The starting design was a 124-residue nanobody (VHH) directed against a DUF551 domain-containing protein from Enterobacterales. All structures and binding outcomes described here were predicted computationally, and none was measured.

Target sequence, possibly one domain of the protein: MNWIKTSKKMPPFGQAVLVVYGQHIQKITYEIIHCDNTNELRWFPHNNSDHDSADLETFDYWMPLSALPQPPEE

Starting nanobody: QVQLQQSGGGLVQAGGSLRLSCAASGRSFSIIYTGWFRQAPGKEREFVGGIDFGGGSTTYADSVRGRFTISRDDAKATVYLQMNSLKPEDTAVYYCATVASDGDGRPEDVTIIWGQGTQVTVSS

Backbone model:
């Protein structure tokens, strides 16, 4: 599985990824944005979600969308 | 057990359009995300774009932005890739891949399923 622990490695800024909250995969994709005014990183829902932004610690794991694992060879 | 069946594709002249389909079937599952990938001969598979199933947000690779559009039809459990303004460089086998869960949505219950591939050939 390509789940990456957020505390170990962060996704590139501005890239939409799948995230885990409370051991549940979220169906809304998120991205990390650097907030210049506060010099802080936050999770933002990708493209006009009804969901609020979240503290960096909110999502324990993420998965890149541009590199899904290929199926195993027979 | 989720299966993906791809359809569409074929030969088209440059400047033309094609629509690819990726239909999901099987026992109880929840689709989280579907991505489109392509692989040209002698090259590595590359990301084309994708769509999430919560908000319906789409993402596209720079090489296809503005020309390709991804949409979904939840009633048919089908995701589409509409390809417009096709170029010879778009020639590749196109694959859809789905991130699906058959349980409570836990990370360990996730399965990634790939479609069989659809050839797209764009002639000059």
């Amino acid at each position: 599985m390509n789940w990456i622990k957020t505390s170990k490695k962060m996704p590139p800024f501005g890239q939409a990824v799948l995230v885990v909250y409370g051991q549940h995969i979220q169906k809304i994709t998120y991205e990390i944005i650097h907030c210049d005014n506060t010099n802080e990183l936050r999770w933002f829902p990708h493209n006009n979600s009804d969901h609020d932004s979240a503290d960096l610690e909110t999502f324990d794991y993420w998965m890149p969308l541009s590199a899904l694992p290929q199926p195993p060879e027979e | 057990q989720v299966q993906l069946q791809q359809s569409g594709g074929g030969l088209v002249q440059a400047g033309g359009s094609l629509r690819l389909s990726c239909a999901a079937s099987g026992r109880s599952f929840s689709i989280i995300y579907t991505g489109w990938f392509r692989q040209a001969p002698g090259k590595e598979r590359e990301f084309v774009g994708g769509i999430d199933f919560g908000g319906g947000s789409t993402t596209y690779a720079d090489s296809v932005r503005g020309r390709f559009t991804i949409s979904r039809d939840d009633a048919k459990a089908t995701v589409y890739l509409q390809m417009n303004s096709l170029k010879p460089e778009d020639t590749a086998v196109y694959y859809c891949a789905t991130v699906a869960s058959d349980g409570d949505g836990r990370p360990e219950d996730v399965t990634i399923i790939w479609g069989q591939g659809t050839q797209v050939t764009v002639s000059s």

Residues are numbered sequentially along each chain, not by an antibody scheme, and belong to the binder unless marked as the target's. All three CDR loops converged on target residues 23 to 29, with hydrogen bonds from Ser30, Asp52, Gly54, Asp104, Gly105 and Arg106. Tyr33 and Val99 rested on target Leu18, and Ser57 reached target His46. Ile112 and the framework residues Phe37, Arg45, Phe47 and Trp114 covered the target loop from Leu65 to Pro71.

## Ile112 to Val

Ile112 in CDR3 lay against target Leu68 and Pro69. With its mutation to Val, predicted affinity rose, and the mutant became the current lead. Valine kept both contacts and added target Met1, perhaps because the shorter side chain left room for the target's N-terminus.

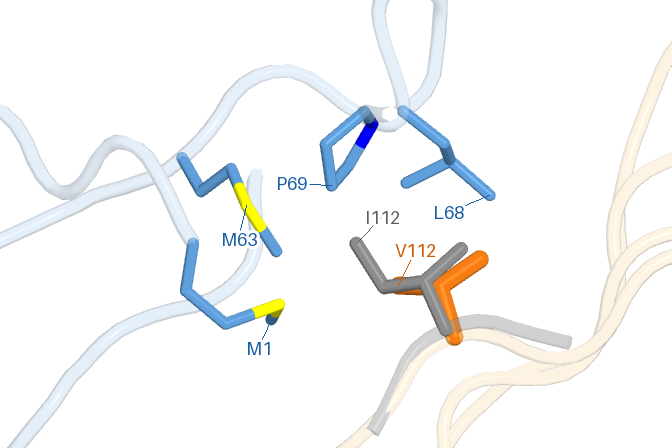
Ile112 to Val, with the old side chain gray, the new one orange, and target Met1, Met63, Leu68 and Pro69 blue. These views use one predicted model apiece and draw its polar contacts as dashes; a bond that most other predictions lack is treated as absent in the text.

## Ser30 to Gly, Gly54 to Trp

Ser30 in CDR1 and Gly54 in CDR2 both hydrogen-bonded to target Lys27, the latter backbone to backbone. The predicted effect of mutating them was weaker binding, and the lead stood. Tryptophan leaned on target Lys27, but both bonds disappeared, as did one from Thr58 to target His46. Added bulk apparently did not compensate.

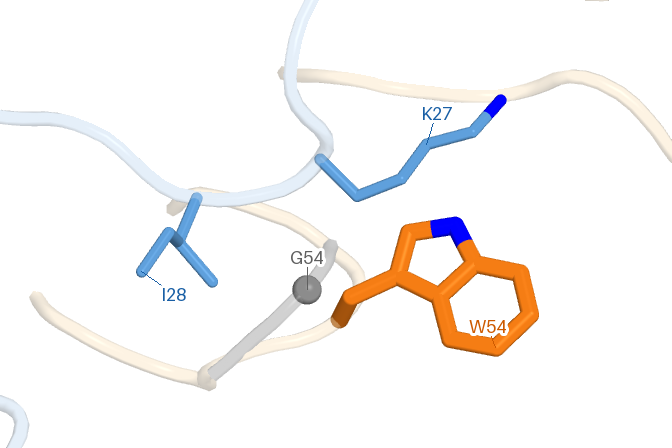
Gly54 to Trp beside target Lys27 and Ile28.

## Asp104 to Pro, Pro107 to His

In CDR3, the Asp104 backbone bonded to target His24, and Pro107 touched target Trp3 and Val20. The double mutant's computed affinity exceeded the current lead's, and both mutations were kept. Pro104 only grazed target His24, whereas His107 retained the packing, extended it to target Gln23 and Tyr61, and hydrogen-bonded to target Trp3 and Gln23. These bonds may explain the gain, although neither mutation was tested alone.

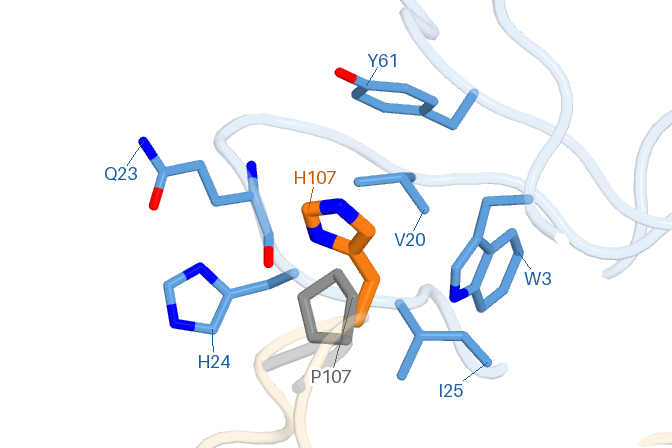
Pro107 to His among target Trp3, Val20, Gln23 and Tyr61.

## Asp52 to Thr, Thr111 to Ser

Asp52 in CDR2 bonded to both the backbone and side chain of target Thr29, while Thr111 in CDR3 brushed target Met1. So mutated, the binder was predicted to bind far less readily and was set aside. Ser111 stayed peripheral, but Thr52 lost both bonds, and Ser30, Ile32 and Gly54 let go of target Lys27. Threonine presumably could not replace a carboxylate that accepted two hydrogen bonds.

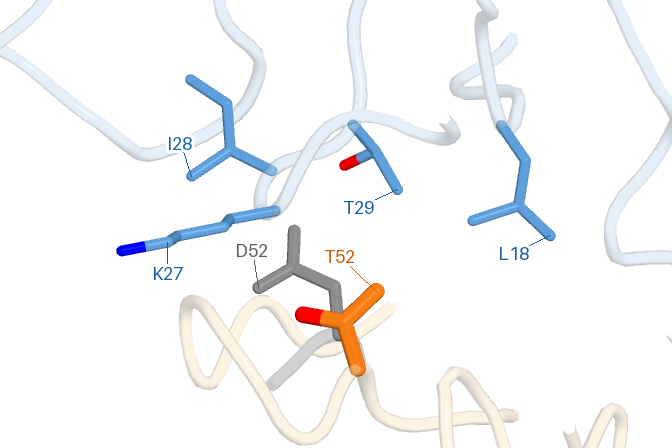
Asp52 to Thr near target Leu18, Lys27 and Thr29.

## Ser57 to His, Arg106 to Val

Ser57 in CDR2 bonded to the backbone of target His46 and Asn47. Arg106 in CDR3 bonded to target Gln23 and lay on target His24. With both mutations, modelled engagement was impaired, and the lead was unchanged. His57 bonded only to target His46, and Val106 scarcely reached the target. Losing arginine's long polar side chain may have mattered, as may the larger residue at 57.

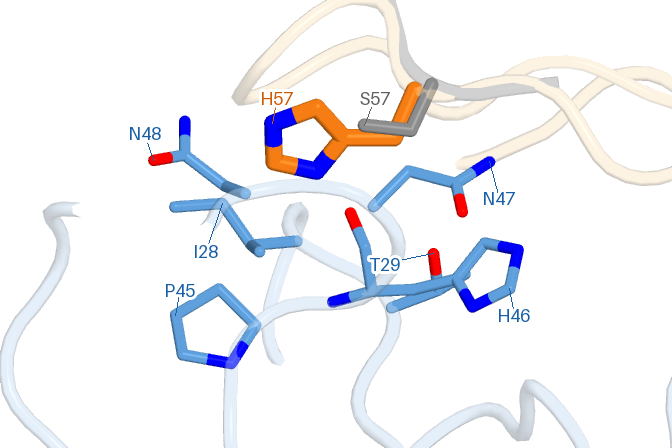
Ser57 to His beside target His46, Asn47 and Asn48.

## Gly54 to Asp, Arg106 to Phe

Gly54 paired with the backbone of target Lys27, and Arg106 contacted target Gln23 and His24. Replacing them was predicted to disfavor complex formation, so neither mutation was kept. Asp54 preserved the backbone bond, and Phe106 touched both of arginine's partners but could not hydrogen-bond to target Gln23. Ser57 also lost its bond to target Asn47, suggesting that the new packing was worth less than the lost polar contacts.

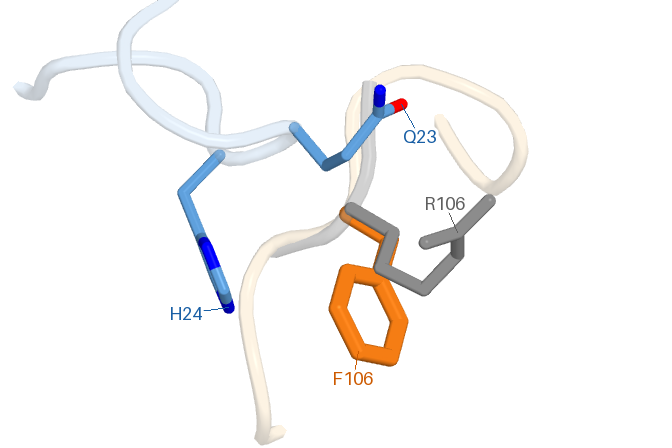
Arg106 to Phe beside target Gln23 and His24.

## Tyr33 to Trp

Tyr33 in CDR1 sat against target Leu18, Leu65 and Leu68. On mutation to Trp, computed affinity fell, and tyrosine was retained. Tryptophan touched the same leucines, so the contacts did not explain the loss. Its larger ring may have fitted the patch less comfortably.

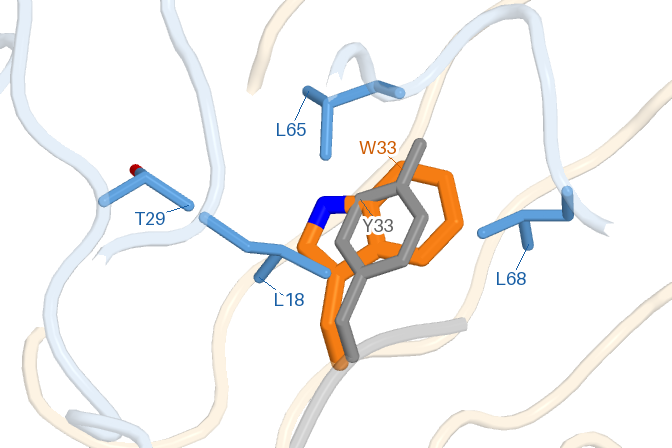
Tyr33 to Trp among target Leu18, Thr29, Leu65 and Leu68.

## Asp52 to Asn, Ser57 to Asn

Asp52 held target Thr29, and Ser57 held the backbone of target His46 and Asn47. The expected effect of two asparagines was much weaker binding, and the mutant was dropped. Asn57 kept serine's bonds, but Asn52 bonded to the backbone of target Lys27 instead of Thr29, while Ser30 and Ile32 lost that lysine. An amide trades an acceptor oxygen for a donor, which plausibly spoiled the pairing with target Thr29.

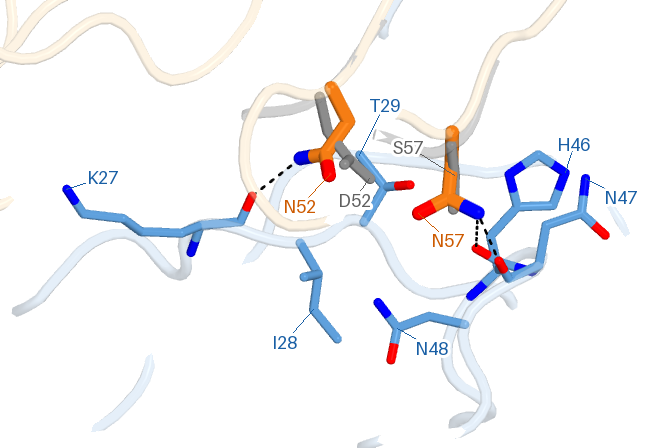
Asp52 to Asn and Ser57 to Asn with target Lys27, Thr29, His46 and Asn47.

## Gly55 to Leu, Ser57 to Ala

Gly55 in CDR2 only skimmed target Lys27, Ile28 and Asn48, while Ser57 bonded to target His46 and Asn47. This mutant's predicted affinity rose above that of the current lead, which it replaced. Leu55 settled against target Ile28, Asn48 and His51. Ala57 still touched target His46, and the Thr58 backbone gained a bond to target Asn47. Together, the new contacts seemingly outweighed serine's lost hydrogen bonds.

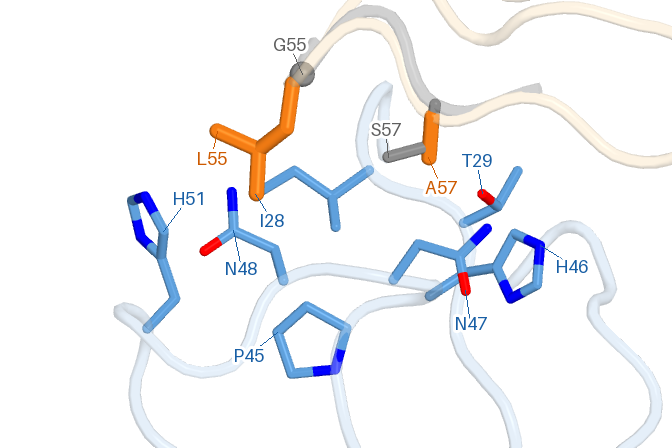
Gly55 to Leu and Ser57 to Ala with target Ile28, His46, Asn48 and His51.

## Leu55 to Met

Leu55 contacted target Ile28, Asn48 and His51. Carrying Met instead, the binder was predicted to bind about as before, and leucine stayed. Methionine lost target Asn48 but kept the other two, suggesting that either hydrophobic side chain could cover this surface.

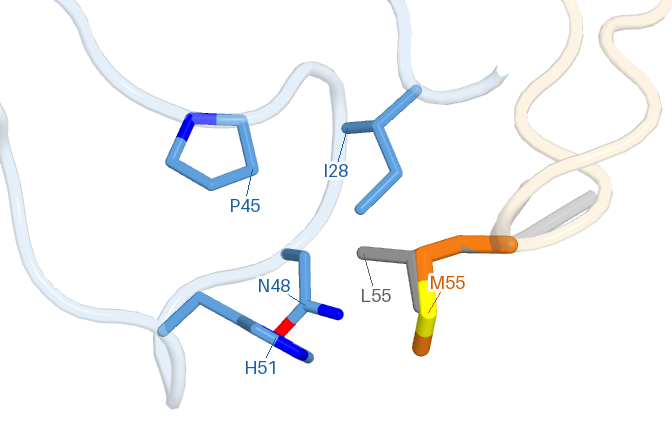
Leu55 to Met near target Ile28, Asn48 and His51.

## Asp52 to His

Asp52, the hydrogen-bonding partner of target Thr29, was mutated alone. With histidine there, engagement was predicted to be severely impaired, and aspartate was retained. No reliable bound arrangement emerged, so new contacts could not be read. The result isolated position 52 and, with the Thr and Asn mutants, pointed to a need for a compact carboxylate.

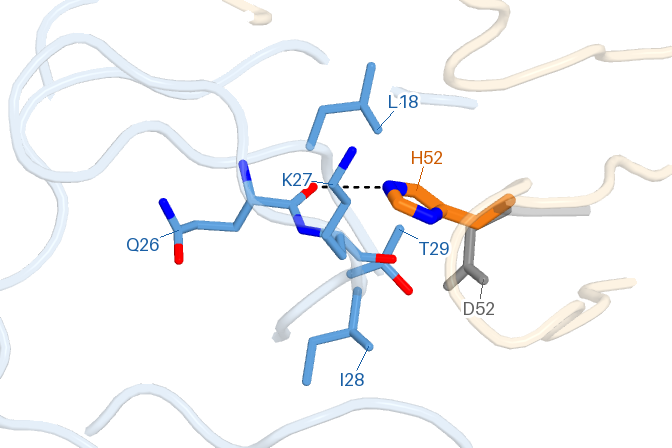
Asp52 to His near target Leu18, Lys27 and Thr29.

## Tyr33 to Glu, Val110 to Glu

Tyr33 covered target Leu18, Leu65 and Leu68, and Val110 in CDR3 touched target Met1 and Ile25. Two glutamates were expected to disfavor complex formation strongly, and the lead stood. The binder could not be placed with confidence. Both mutations put charge against nonpolar surface, where shedding water would presumably be costly.

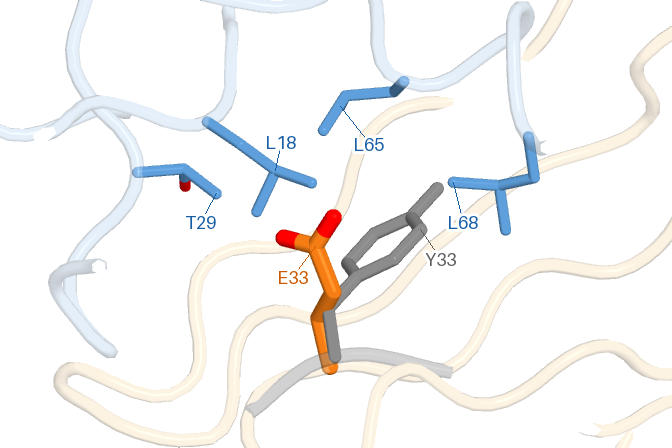
Tyr33 to Glu, overlaid on the earlier design's pose, with target Leu18, Leu65 and Leu68.

## Tyr33 to Glu, Gly54 to Ser

Here the mutation of leucine-facing Tyr33 accompanied one at Gly54, the backbone partner of target Lys27. Modelled affinity fell steeply, and the mutant was discarded. Its binding geometry was again uncertain. Glu33, shared with the previous mutant, was the likelier cause, although Ser54 could have contributed.

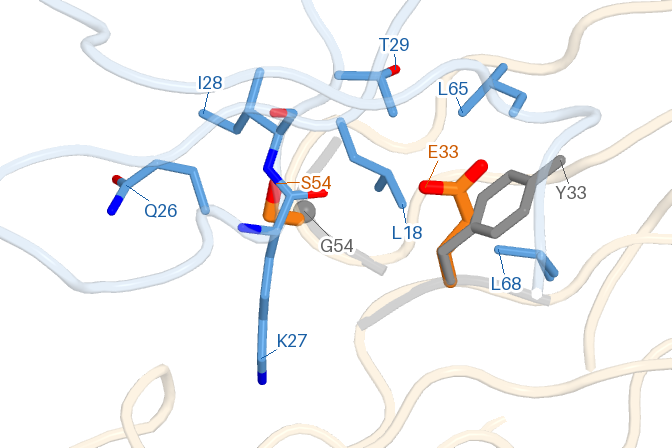
Tyr33 to Glu and Gly54 to Ser, overlaid on the earlier design's pose, with target Leu18, Lys27, Leu65 and Leu68.

## Gly54 to Asp, Leu55 to Val

Gly54 bonded to target Lys27, and neighboring Leu55 lay on target Ile28, Asn48 and His51. The predicted effect of mutating both was far weaker binding, and neither change was adopted. No dependable complex was obtained. Losing glycine's flexibility next to a shorter, beta-branched residue may have distorted the CDR2 turn and reduced its reach.

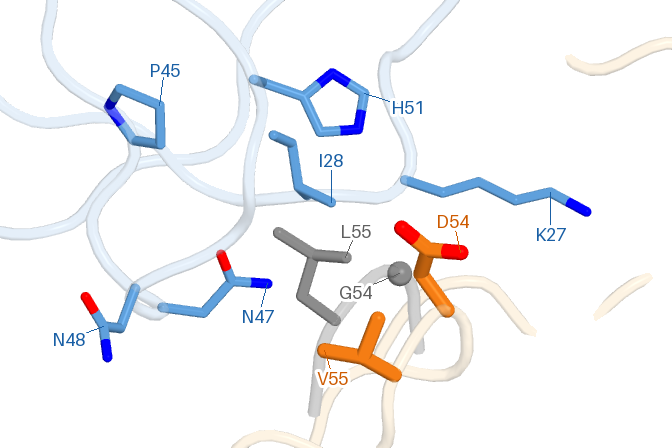
Gly54 to Asp and Leu55 to Val with target Lys27, Ile28, Asn48 and His51.

## Ile32 to Phe, Gly105 to Ala

Ile32 in CDR1 touched target Ile25 and Lys27, and Gly105 in CDR3 paired with the backbone of target Ile25. The mutant's computed affinity stayed about level with that of the current lead, which was retained. Both new residues kept these contacts, suggesting room for larger side chains. Elsewhere, Ser30 lost its bond to target Lys27, while Tyr33 gained one to the backbone of target Leu65.

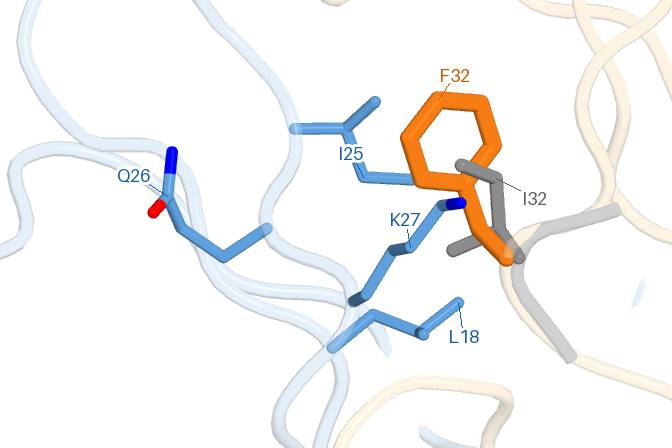
Ile32 to Phe near target Leu18, Ile25 and Lys27.

## Phe53 to Glu, Thr58 to Ile

In CDR2, Phe53 hardly met target Lys27, and the Thr58 backbone bonded to target His46 and Asn47. With these mutations the binder was expected to bind less readily, and it was not carried forward. Glu53 lay against target Lys27 without forming a salt bridge, and Ile58 kept the backbone bonds. Tyr33 exchanged target Leu68 for Thr29, but the contacts offered no clear explanation.

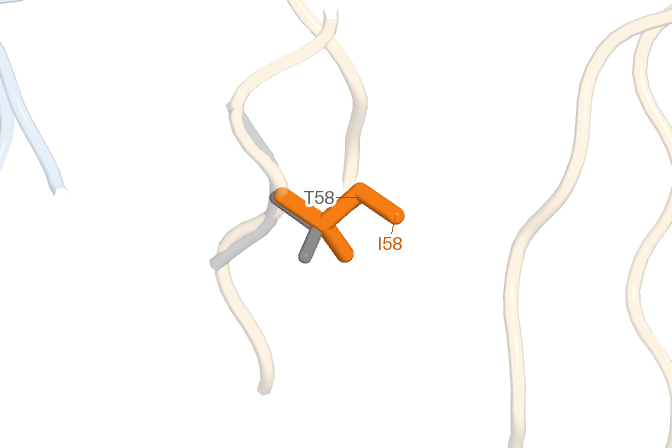
Thr58 to Ile, with no target residue close enough to be drawn.

## Ile32 to Val, Thr59 to Glu

Ile32 rested on target Ile25 and Lys27, while Thr59 in CDR2 bonded to target His46 and touched target Leu65. Once the binder took on both mutations, predicted engagement was impaired, and the lead was unchanged. All these contacts persisted, leaving the cause unclear. Looser packing by valine or a charge beside target Leu65 could have contributed.

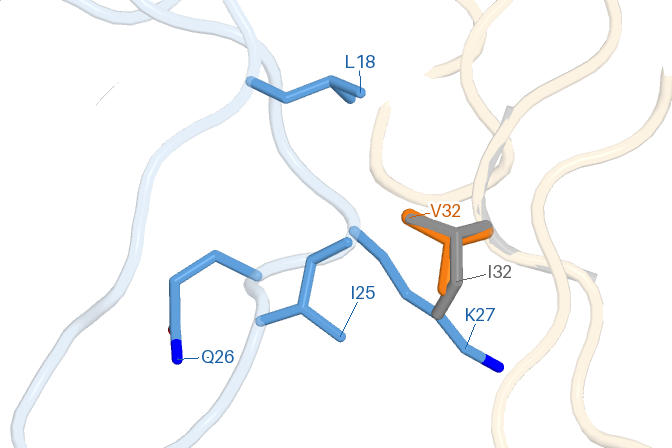
Ile32 to Val near target Leu18, Ile25 and Lys27.

## Thr58 to Phe, His107 to Asn

Thr58 bonded through its backbone to target His46 and Asn47, and His107 engaged target Trp3, Val20 and Gln23. The two mutations were predicted to disfavor complex formation heavily and were rejected. The modelled placement was too uncertain to interpret. Loss of the histidine ring's packing or disturbance of CDR2 by phenylalanine might have been responsible.

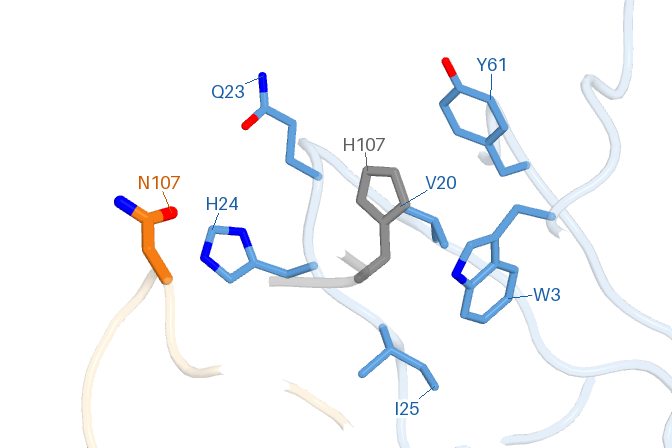
His107 to Asn, overlaid on the earlier design's pose, with target Trp3, Val20, Gln23 and Tyr61.

## The final design and the target's preferences

The best design combined Gly55 to Leu, Ser57 to Ala, Asp104 to Pro, Pro107 to His and Ile112 to Val. It was predicted to bind far better than the starting design, with moderate confidence in its interface.

Final nanobody: QVQLQQSGGGLVQAGGSLRLSCAASGRSFSIIYTGWFRQAPGKEREFVGGIDFGLGATTYADSVRGRFTISRDDAKATVYLQMNSLKPEDTAVYYCATVASDGPGRHEDVTVIWGQGTQVTVSS

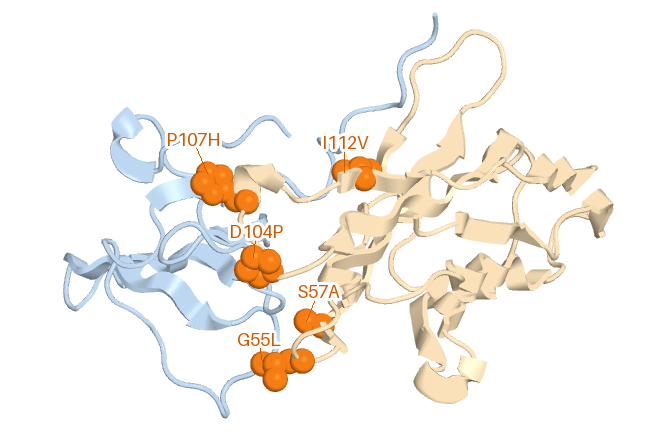
The whole final complex, with the target pale blue, the binder pale orange and side chains that differ from the start as orange spheres.

The predictions favored a binder that hydrogen-bonded along target residues 23 to 29 and covered the nonpolar surfaces around them. The clearest preferences were Asp52 against target Thr29 and Tyr33 on the target's leucine patch, beside framework packing from Phe37, Phe47 and Trp114. Also favored were Leu or Met at 55 (with Ala57), His107 (with Pro104) against target Trp3, Val20 and Gln23, and a compact Val112.

The predictions argued against replacing Asp52, even with Asn, and against a larger ring or a negative charge at 33. Every mutant that lost Gly54 or Arg106 also fared worse, though always alongside a second mutation, so a flexible glycine at 54 and a long polar side chain at 106 remained the safer choices.